# Mutating a nanobody against an alphaproteobacterial cupin

The target is a cupin from Alphaproteobacteria: MTVFNYDSEQGHGVAISSPNIKGHIVVLPEKGDATDWHKYGAGETYVVTAMTRFPFRREVRREDGTVEVEEYDLAAGSTIKRSGPFEHRVINLSDETVVFGKRS

The starting nanobody, numbered sequentially rather than by an antibody scheme, is: EVQLLESGGGEVQPGGSLRLSCAASGFTFSSSFLSWYRQAPGKQREWVSTISDLGSPDYAESVKGRFTISRDNAKNTLYLQMSSLRAEDTAVYYCAKLEPIRSGGILKFLPKGYWGQGTLVTVKP

Structure prediction before any mutation:
Amino acid sequence: MTVFNYDSEQGHGVAISSPNIKGHIVVLPEKGDATDWHKYGAGETYVVTAMTRFPFRREVRREDGTVEVEEYDLAAGSTIKRSGPFEHRVINLSDETVVFGKRS
Amino acid sequence: EVQLLESGGGEVQPGGSLRLSCAASGFTFSSSFLSWYRQAPGKQREWVSTISDLGSPDYAESVKGRFTISRDNAKNTLYLQMSSLRAEDTAVYYCAKLEPIRSGGILKFLPKGYWGQGTLVTVKP
């Protein structure tokens, strides 16, 4: 089992992986907690599964300082599939702990 | 009318620190994305840092760990704390309000809206 910590000026999150599952579980405990900025290359796909209710902001950044913003509120059990290329982060918008899985 | 007034520039030795301020008026500051850009002589303007309406900061790789962006919504003021300054940080620094544009279901914040007059930062060689 491997634990990753996301530390940011806005808060902190945790990613957890295990040899028994593909991908990892992300925990964003408080409103404003976010993943690190991370990249997906062309042709890379991943699936997000909401394990709790998951109201979140997704921010995509560009090198010229442009930021694209999308906001969602997923019910537990919902999935999203995404494909790169992009660089983004995900921010908890709820007052409760948010948990989701990511699988490539 | 959107107004952005930068201040706090000056001359500093390598390794020194400066704090830039940007006084803003004419728009709802607390709901805006705000950025710092810089332009060295003979170079294109480059992005330095952005702070979101939620207070979430972001930085260009060249300044990460040395610069800190912040906002004071009560004073309508954006800040850039610069430390460990290097000769390559010499530039005119600009405050910018990113322009919100909706494109389909996506809200984009673009650096082509409103800019201040700039404040010069000179780091001695």
């Amino acid at each position: 089992m491997t634990v990753f910590n996301y530390d940011s000026e806005q808060g902190h999150g945790v990613a957890i992986s295990s040899p028994n599952i593909k991908g990892h579980i992300v925990v964003l405990p408080e409103k404003g907690d976010a993943t690190d900025w991370h990249k997906y290359g062309a042709g890379e796909t991943y699936v997000v599964t909401a394990m709790t209710r998951f109201p979140f902001r997704r921010e995509v950044r560009r090198e010229d300082g442009t930021v694209e913003v999308e906001e969602y509120d997923l019910a537990a059990g919902s999935t999203i599939k995404r494909s790169g290329p992009f660089e983004h982060r995900v921010i908890n918008l709820s007052d409760e702990t948010v948990v989701f899985g990511k699988r490539s | 009318e959107v107004q952005l007034l930068e201040s706090g520039g000056g001359e500093v030795q390598p390794g020194g620190s400066l704090r830039l301020s940007c006084a803003a008026s004419g728009f709802t500051f607390s709901s805006s994305f705000l950025s710092w850009y810089r332009q060295a002589p003979g170079k294109q303007r480059e992005w330095v840092s952005t702070i979101s309406d939620l207070g979430s900061p972001d930085y260009a790789e060249s300044v990460k760990g040395r610069f800190t962006i912040s906002r004071d919504n009560a004073k309508n003021t954006l800040y850039l704390q610069m430390s460990s300054l290097r000769a390559e940080d010499t530039a005119v620094y600009y405050c910018a309000k990113l322009e919100p544009i909706r494109s389909g279901g996506i809200l984009k914040f673009l650096p082509k809206g409103y800019w201040g007059q700039g404040t010069l930062v000179t780091v001695k060689p």

All structures and changes in binding here come from computation, not measurement.

## CDR2 and position 109 of CDR3

Step 1 mutates S to D at position 56, in the binder's CDR2. The serine only grazes target R89 and I91. The variant comes out behind in the prediction, so the starting design remains the baseline, the one each new mutation is made on. No reliable pose emerges. An acid near an arginine looks attractive, but a carboxylate may be costly to desolvate beside the target's hydrophobic I91.

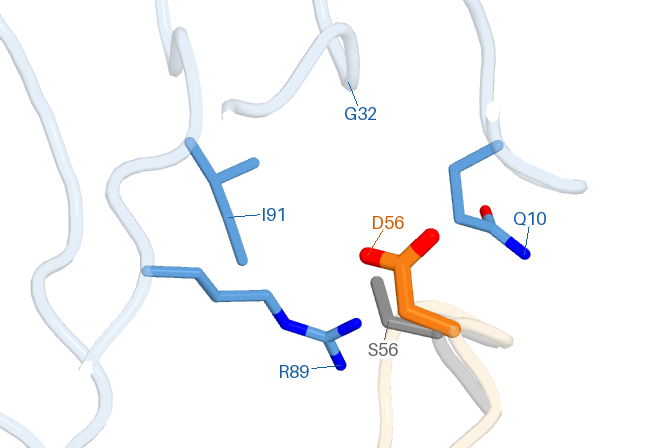
S to D at position 56, overlaid on the baseline pose, with the old side chain gray, the new one orange, and target Q10, G32, R89 and I91 blue. Here and below, any dashes link polar atoms that lie close in one sampled model; some don't hold up in repeat predictions, and the text doesn't count them.

Step 2 combines S to N at position 56, D to N at position 58 and F to N at position 109. Binder S56 makes those same light contacts, while D58 hydrogen-bonds to target W37, forms a salt bridge with target R61 and rests against both. In CDR3, F109 pairs its backbone with that of target V67 and lies against target V69. The combination is expected to reduce affinity and is dropped. It cannot be placed with confidence. Losing the hydrophobic ring is one plausible cause, but the three effects cannot be separated.

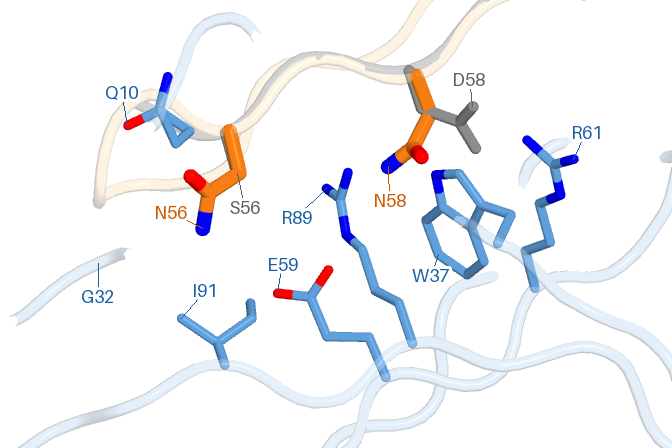
D to N at position 58 and S to N at position 56, overlaid on the baseline pose near target W37, R61, R89 and I91.

Step 3 pairs D to T at position 53 with Y to W at position 59. Binder D53 forms a salt bridge with target R57, and binder Y59 just brushes target R61. In the prediction, the pair comes out behind the baseline. Its pose is uncertain. Threonine cannot replace the charge, which may matter, though the bulkier tryptophan could also contribute.

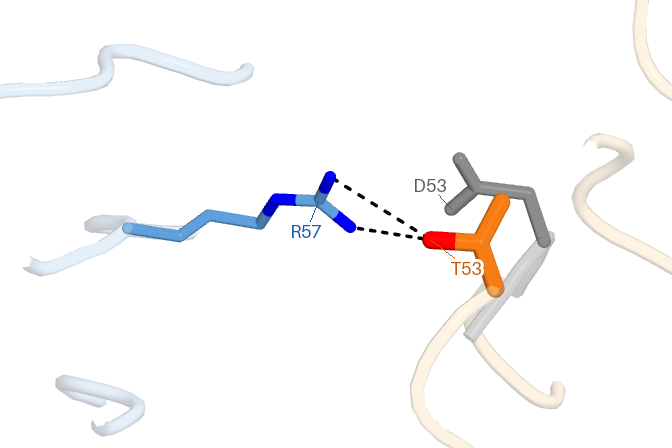
D to T at position 53, beside target R57.

Step 4 makes three mutations: D to R at position 53, G to E at position 55 and F to G at position 109. Binder D53 pairs with target R57, G55 has no consistent partner, and F109 meets target V67 and V69. Together they are expected to reduce affinity, and the baseline holds. There is no dependable pose, but two liabilities seem likely: arginine facing arginine, and a flexible glycine where a ring covered a valine.

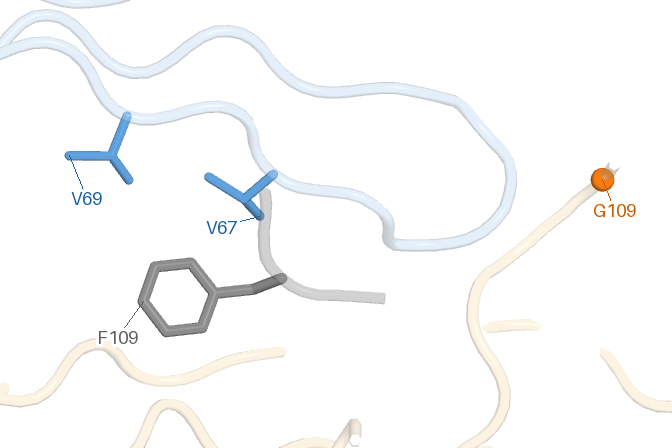
F to G at position 109, overlaid on the baseline pose with target V67 and V69.

## CDR3 along the target's strand

Step 5 mutates G to R at position 105, where the binder's glycine makes no lasting contact with the target. This is expected to enhance affinity, and the variant becomes the baseline. The arginine hydrogen-bonds to the backbone of target E71 and lies against target Y72. Elsewhere, binder S56 gains a hydrogen bond to target Q10. The long side chain probably extends CDR3's hold along the strand, and its positive charge may suit this glutamate-rich stretch.

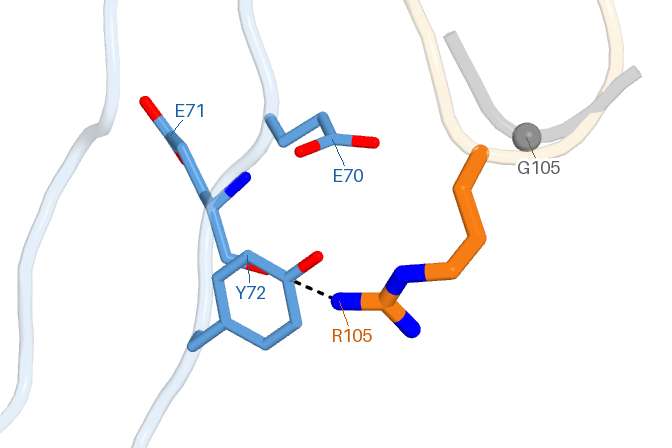
G to R at position 105, with target E70, E71 and Y72.

Step 6 mutates F to R at position 109, where the phenylalanine shares a backbone hydrogen bond with target V67 and covers target V69. The variant comes out far behind in the prediction and is discarded. No trustworthy pose is found. Arginine could make the same backbone bond in principle, so the side chain is the likely issue: a charged group is a poor substitute for a ring against valine.

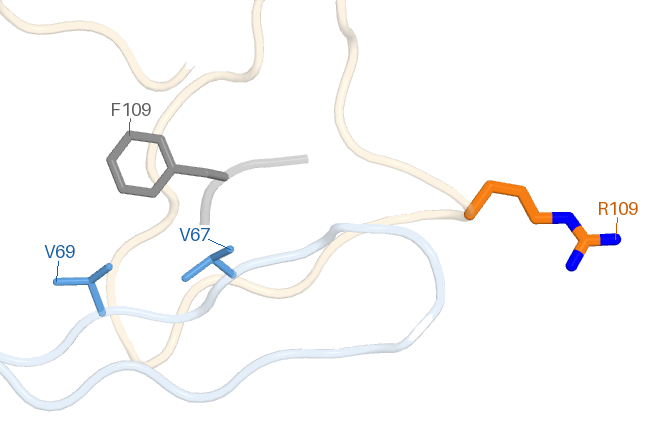
F to R at position 109, overlaid on the baseline pose beside target V67 and V69.

## Around the CDR2 and CDR3 contacts

Step 7 changes L to W at position 54, where the binder's leucine leans on target R57. The mutation is expected to reduce affinity, so leucine stays. The tryptophan lies against target K31, G32, I91 and L93 instead. Touching more residues need not mean a better fit, and the indole may simply be too large for the spot beside target R57.

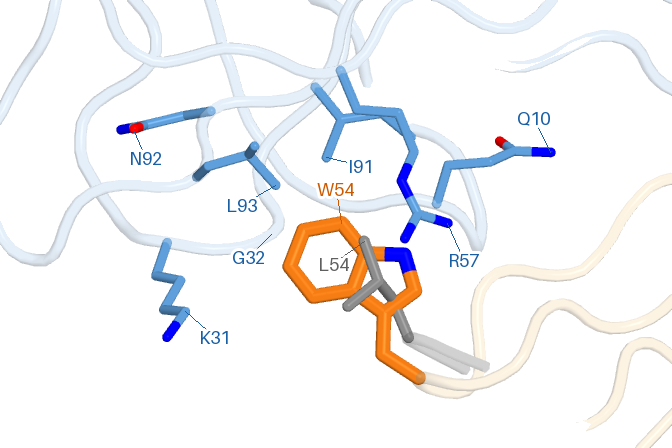
L to W at position 54, among target K31, G32, R57, I91 and L93.

Step 8 brings together S to Y at position 56, I to L at position 106 and P to Y at position 111. In the baseline, binder S56 hydrogen-bonds to target Q10, I106 rests on target E68 and E70, and P111 sits against target T66. The prediction puts this variant far behind, and it is not kept. Its placement is unresolved. Crowding at position 56 or a looser CDR3 without its proline could be responsible, but no mutation is isolated.

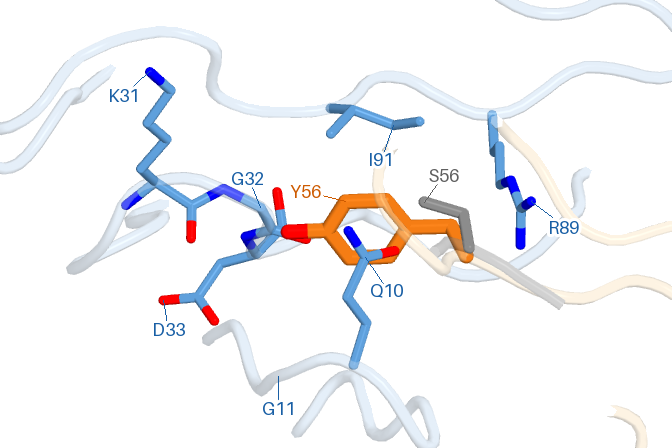
S to Y at position 56, overlaid on the baseline pose near target Q10, G32, R89 and I91.

Step 9 shortens a CDR3 side chain, L to V at position 98. The leucine only just reaches target G65. Valine comes out behind in the prediction, leaving the baseline unchanged. It has no stable target contact, and binder Y37, in the framework, loses its hydrogen bond to the backbone of target D64. This suggests that the leucine helps position its neighbours, despite touching so little itself.

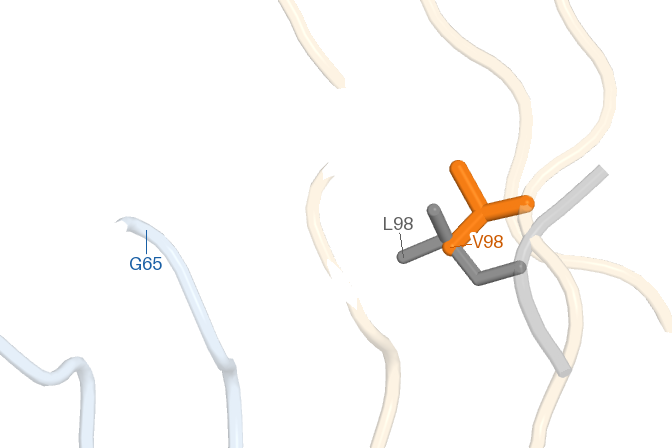
L to V at position 98, near target G65.

Step 10 mutates S to W at position 52, a binder serine in faint contact with target R57 and E59. The change is expected to reduce affinity and is set aside. The variant has no convincing pose. A light contact does not imply spare room, and tryptophan probably crowds this site.

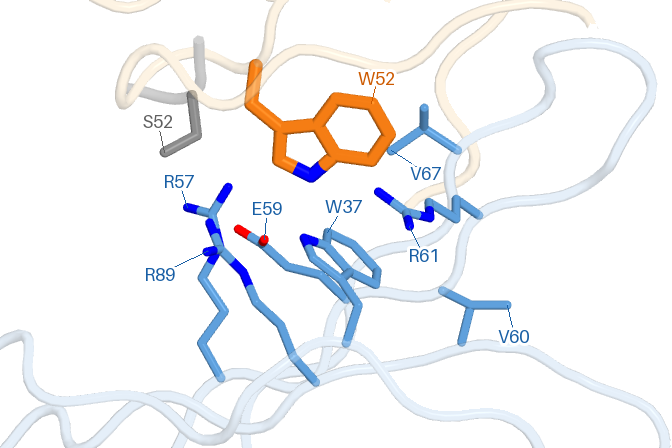
S to W at position 52, with target W37, R57, E59 and R61.

Step 11 repeats S to D at position 56, now on the baseline carrying R105, where the serine hydrogen-bonds to target Q10. Here the mutation is expected to reduce affinity sharply, and serine stays. Again the pose is unreliable. The loss of that bond might add to the penalty, but aspartate also fell behind before the bond existed, which points to a poor fit for the carboxylate itself.

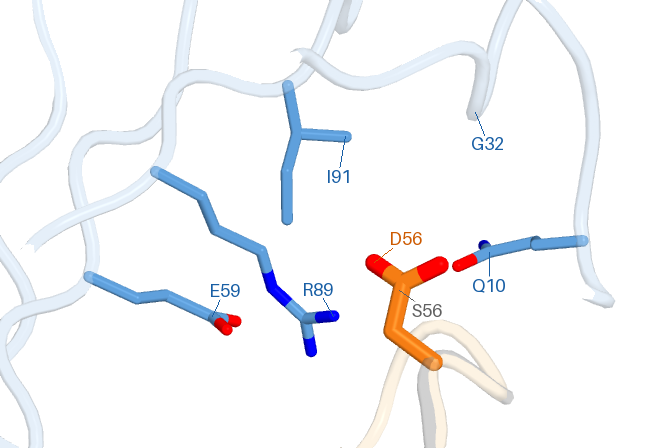
S to D at position 56, overlaid on the baseline pose with target Q10, E59, R89 and I91.

Step 12 pairs E to Q at position 99 with L to M at position 107. Binder E99 has no regular target contact, and binder L107 makes a backbone-to-backbone hydrogen bond with target V69. The pair comes out ahead in the prediction, and both mutations join the baseline. Q99 still has no partner, M107 keeps the backbone bond, and binder S56 loses its bond to target Q10, so the contacts do not explain the gain. Removing a negative charge could help against an acidic surface, but neither mutation is tested alone.

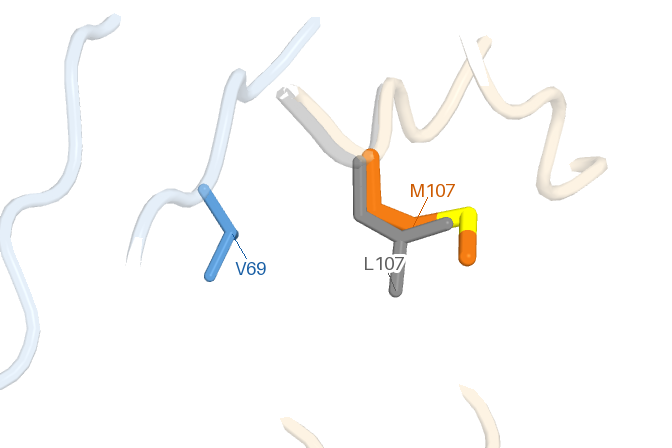
L to M at position 107, beside target V69.

## CDR2 and the CDR3 stretch from 107 to 109

Step 13 combines D to I at position 53, S to D at position 56 and P to S at position 57. Binder D53 holds the salt bridge to target R57, S56 skims target Q10, R89 and I91, and the backbone of binder P57 hydrogen-bonds to target R89. The set is expected to reduce affinity greatly and is dropped. No clear pose is available. Aspartate at position 56 is already unfavourable alone, and losing the salt bridge and the rigid proline may compound that.

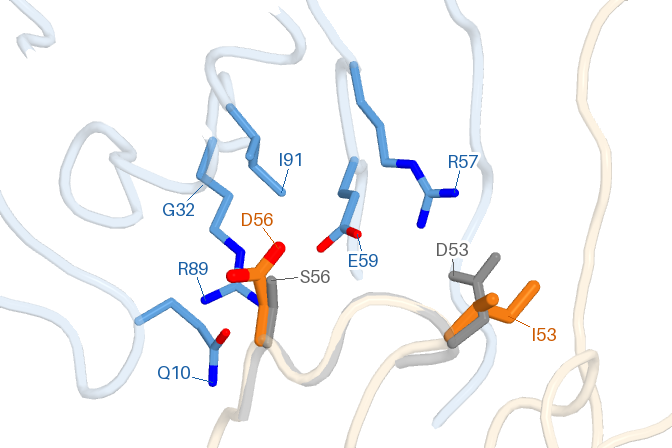
D to I at position 53 and S to D at position 56, overlaid on the baseline pose near target Q10, R57, R89 and I91.

Step 14 mutates D to S at position 58, Y to N at position 59 and K to Y at position 108. Binder D58 has its hydrogen bond to target W37 and salt bridge to target R61, Y59 lightly touches target E9 and R61, and K108 lies on target E68. The prediction puts this variant ahead, making it the baseline.

Binder S58 still rests against target W37 and hydrogen-bonds to target R61. Binder N59 hydrogen-bonds to target E9 and, through its backbone, to target R61, while Y108 keeps the contact with target E68. The new polar network may more than repay the lost salt bridge, although the credit belongs to the three mutations as a group.

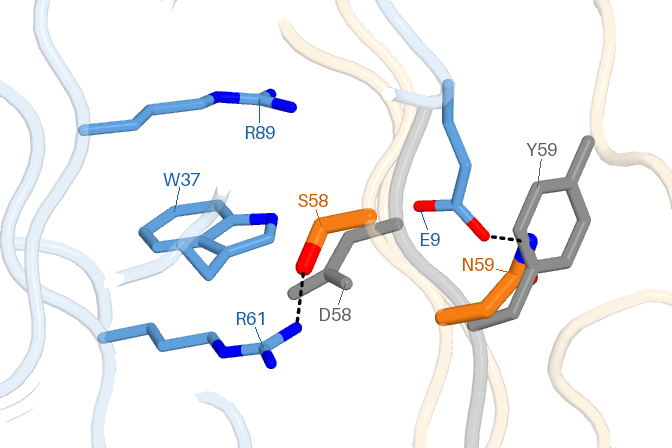
D to S at position 58 and Y to N at position 59, with target E9, W37, R61 and R89.

Step 15 changes N to E at position 59 and Y to L at position 108. The asparagine bonds to target E9 and R61, and the tyrosine covers target E68. This pair comes out far behind in the prediction and is not carried forward. The pose shifts: the new glutamate loses both hydrogen bonds and merely grazes target R61, while the leucine still meets target E68. Repulsion from target E9 is a reasonable guess, though the missing ring may also count.

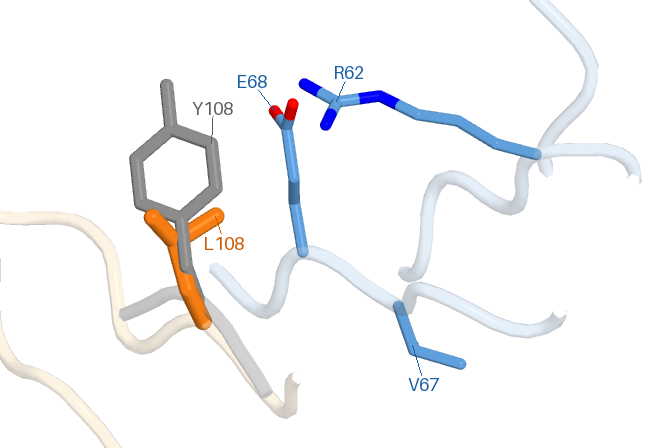
Y to L at position 108, near target R62, V67 and E68.

Step 16 introduces L to Y at position 54, M to F at position 107 and F to W at position 109. Binder L54 lies against target R57, M107 pairs backbones with target V69, and F109 pairs with target V67 while covering V69. These mutations are expected to reduce affinity by a wide margin, so the baseline stands. The variant settles into no reliable pose. Three larger aromatics may overfill the interface, consistent with tryptophan at position 54 in step 7.

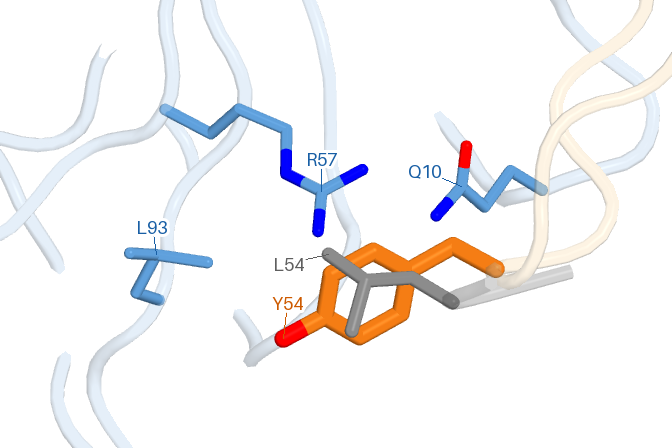
L to Y at position 54, with target Q10, R57 and L93.

## The whole interface

The best design is the one from step 14, which comes out far ahead of the start in the prediction and has a confidently modelled interface. It carries S58, N59, Q99, R105, M107 and Y108: EVQLLESGGGEVQPGGSLRLSCAASGFTFSSSFLSWYRQAPGKQREWVSTISDLGSPSNAESVKGRFTISRDNAKNTLYLQMSSLRAEDTAVYYCAKLQPIRSGRIMYFLPKGYWGQGTLVTVKP

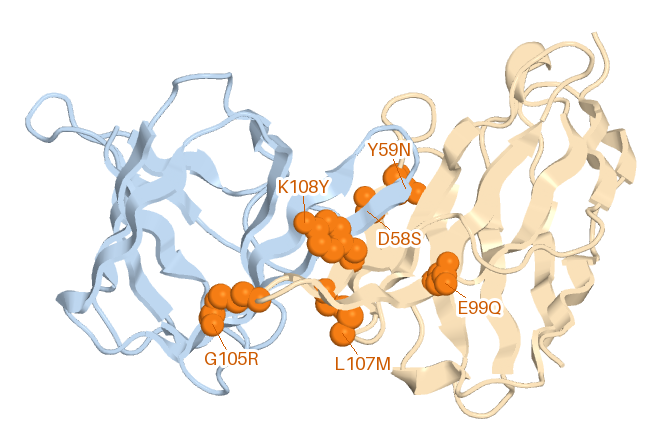
The final complex, with the target pale blue, the binder pale orange and the side chains that differ from the start as orange spheres.

The predictions favor a CDR3 that runs along the target's strand from T66 to Y72, with backbone hydrogen bonds from binder positions 107 and 109. Phenylalanine is preferred at 109, where every variant with a replacement falls behind, though only arginine is tested alone. Arginine at 105 extends the contact and is the only gain traced to a single mutation. Binder I106, Y108, L110 and P111 line the same strand, with F33, Y37 and W47 covering target D64, G65, V67 and V69, and L98 apparently giving support.

In CDR2, the favored pattern is an acid at 53 and leucine at 54 against target R57, serines at 52 and 56, and proline at 57. Small, neutral hydrogen-bonding residues at 58 and 59 suit the region around target E9, W37 and R61, at least alongside binder Y108. The predictions argue against large aromatics at binder positions 52 and 54, aspartate at 56 and a shorter side chain at 98. Less certainly, because the evidence comes from combined mutations, they also disfavor bulk at 56, an acid at 59 and removing the charge at 53.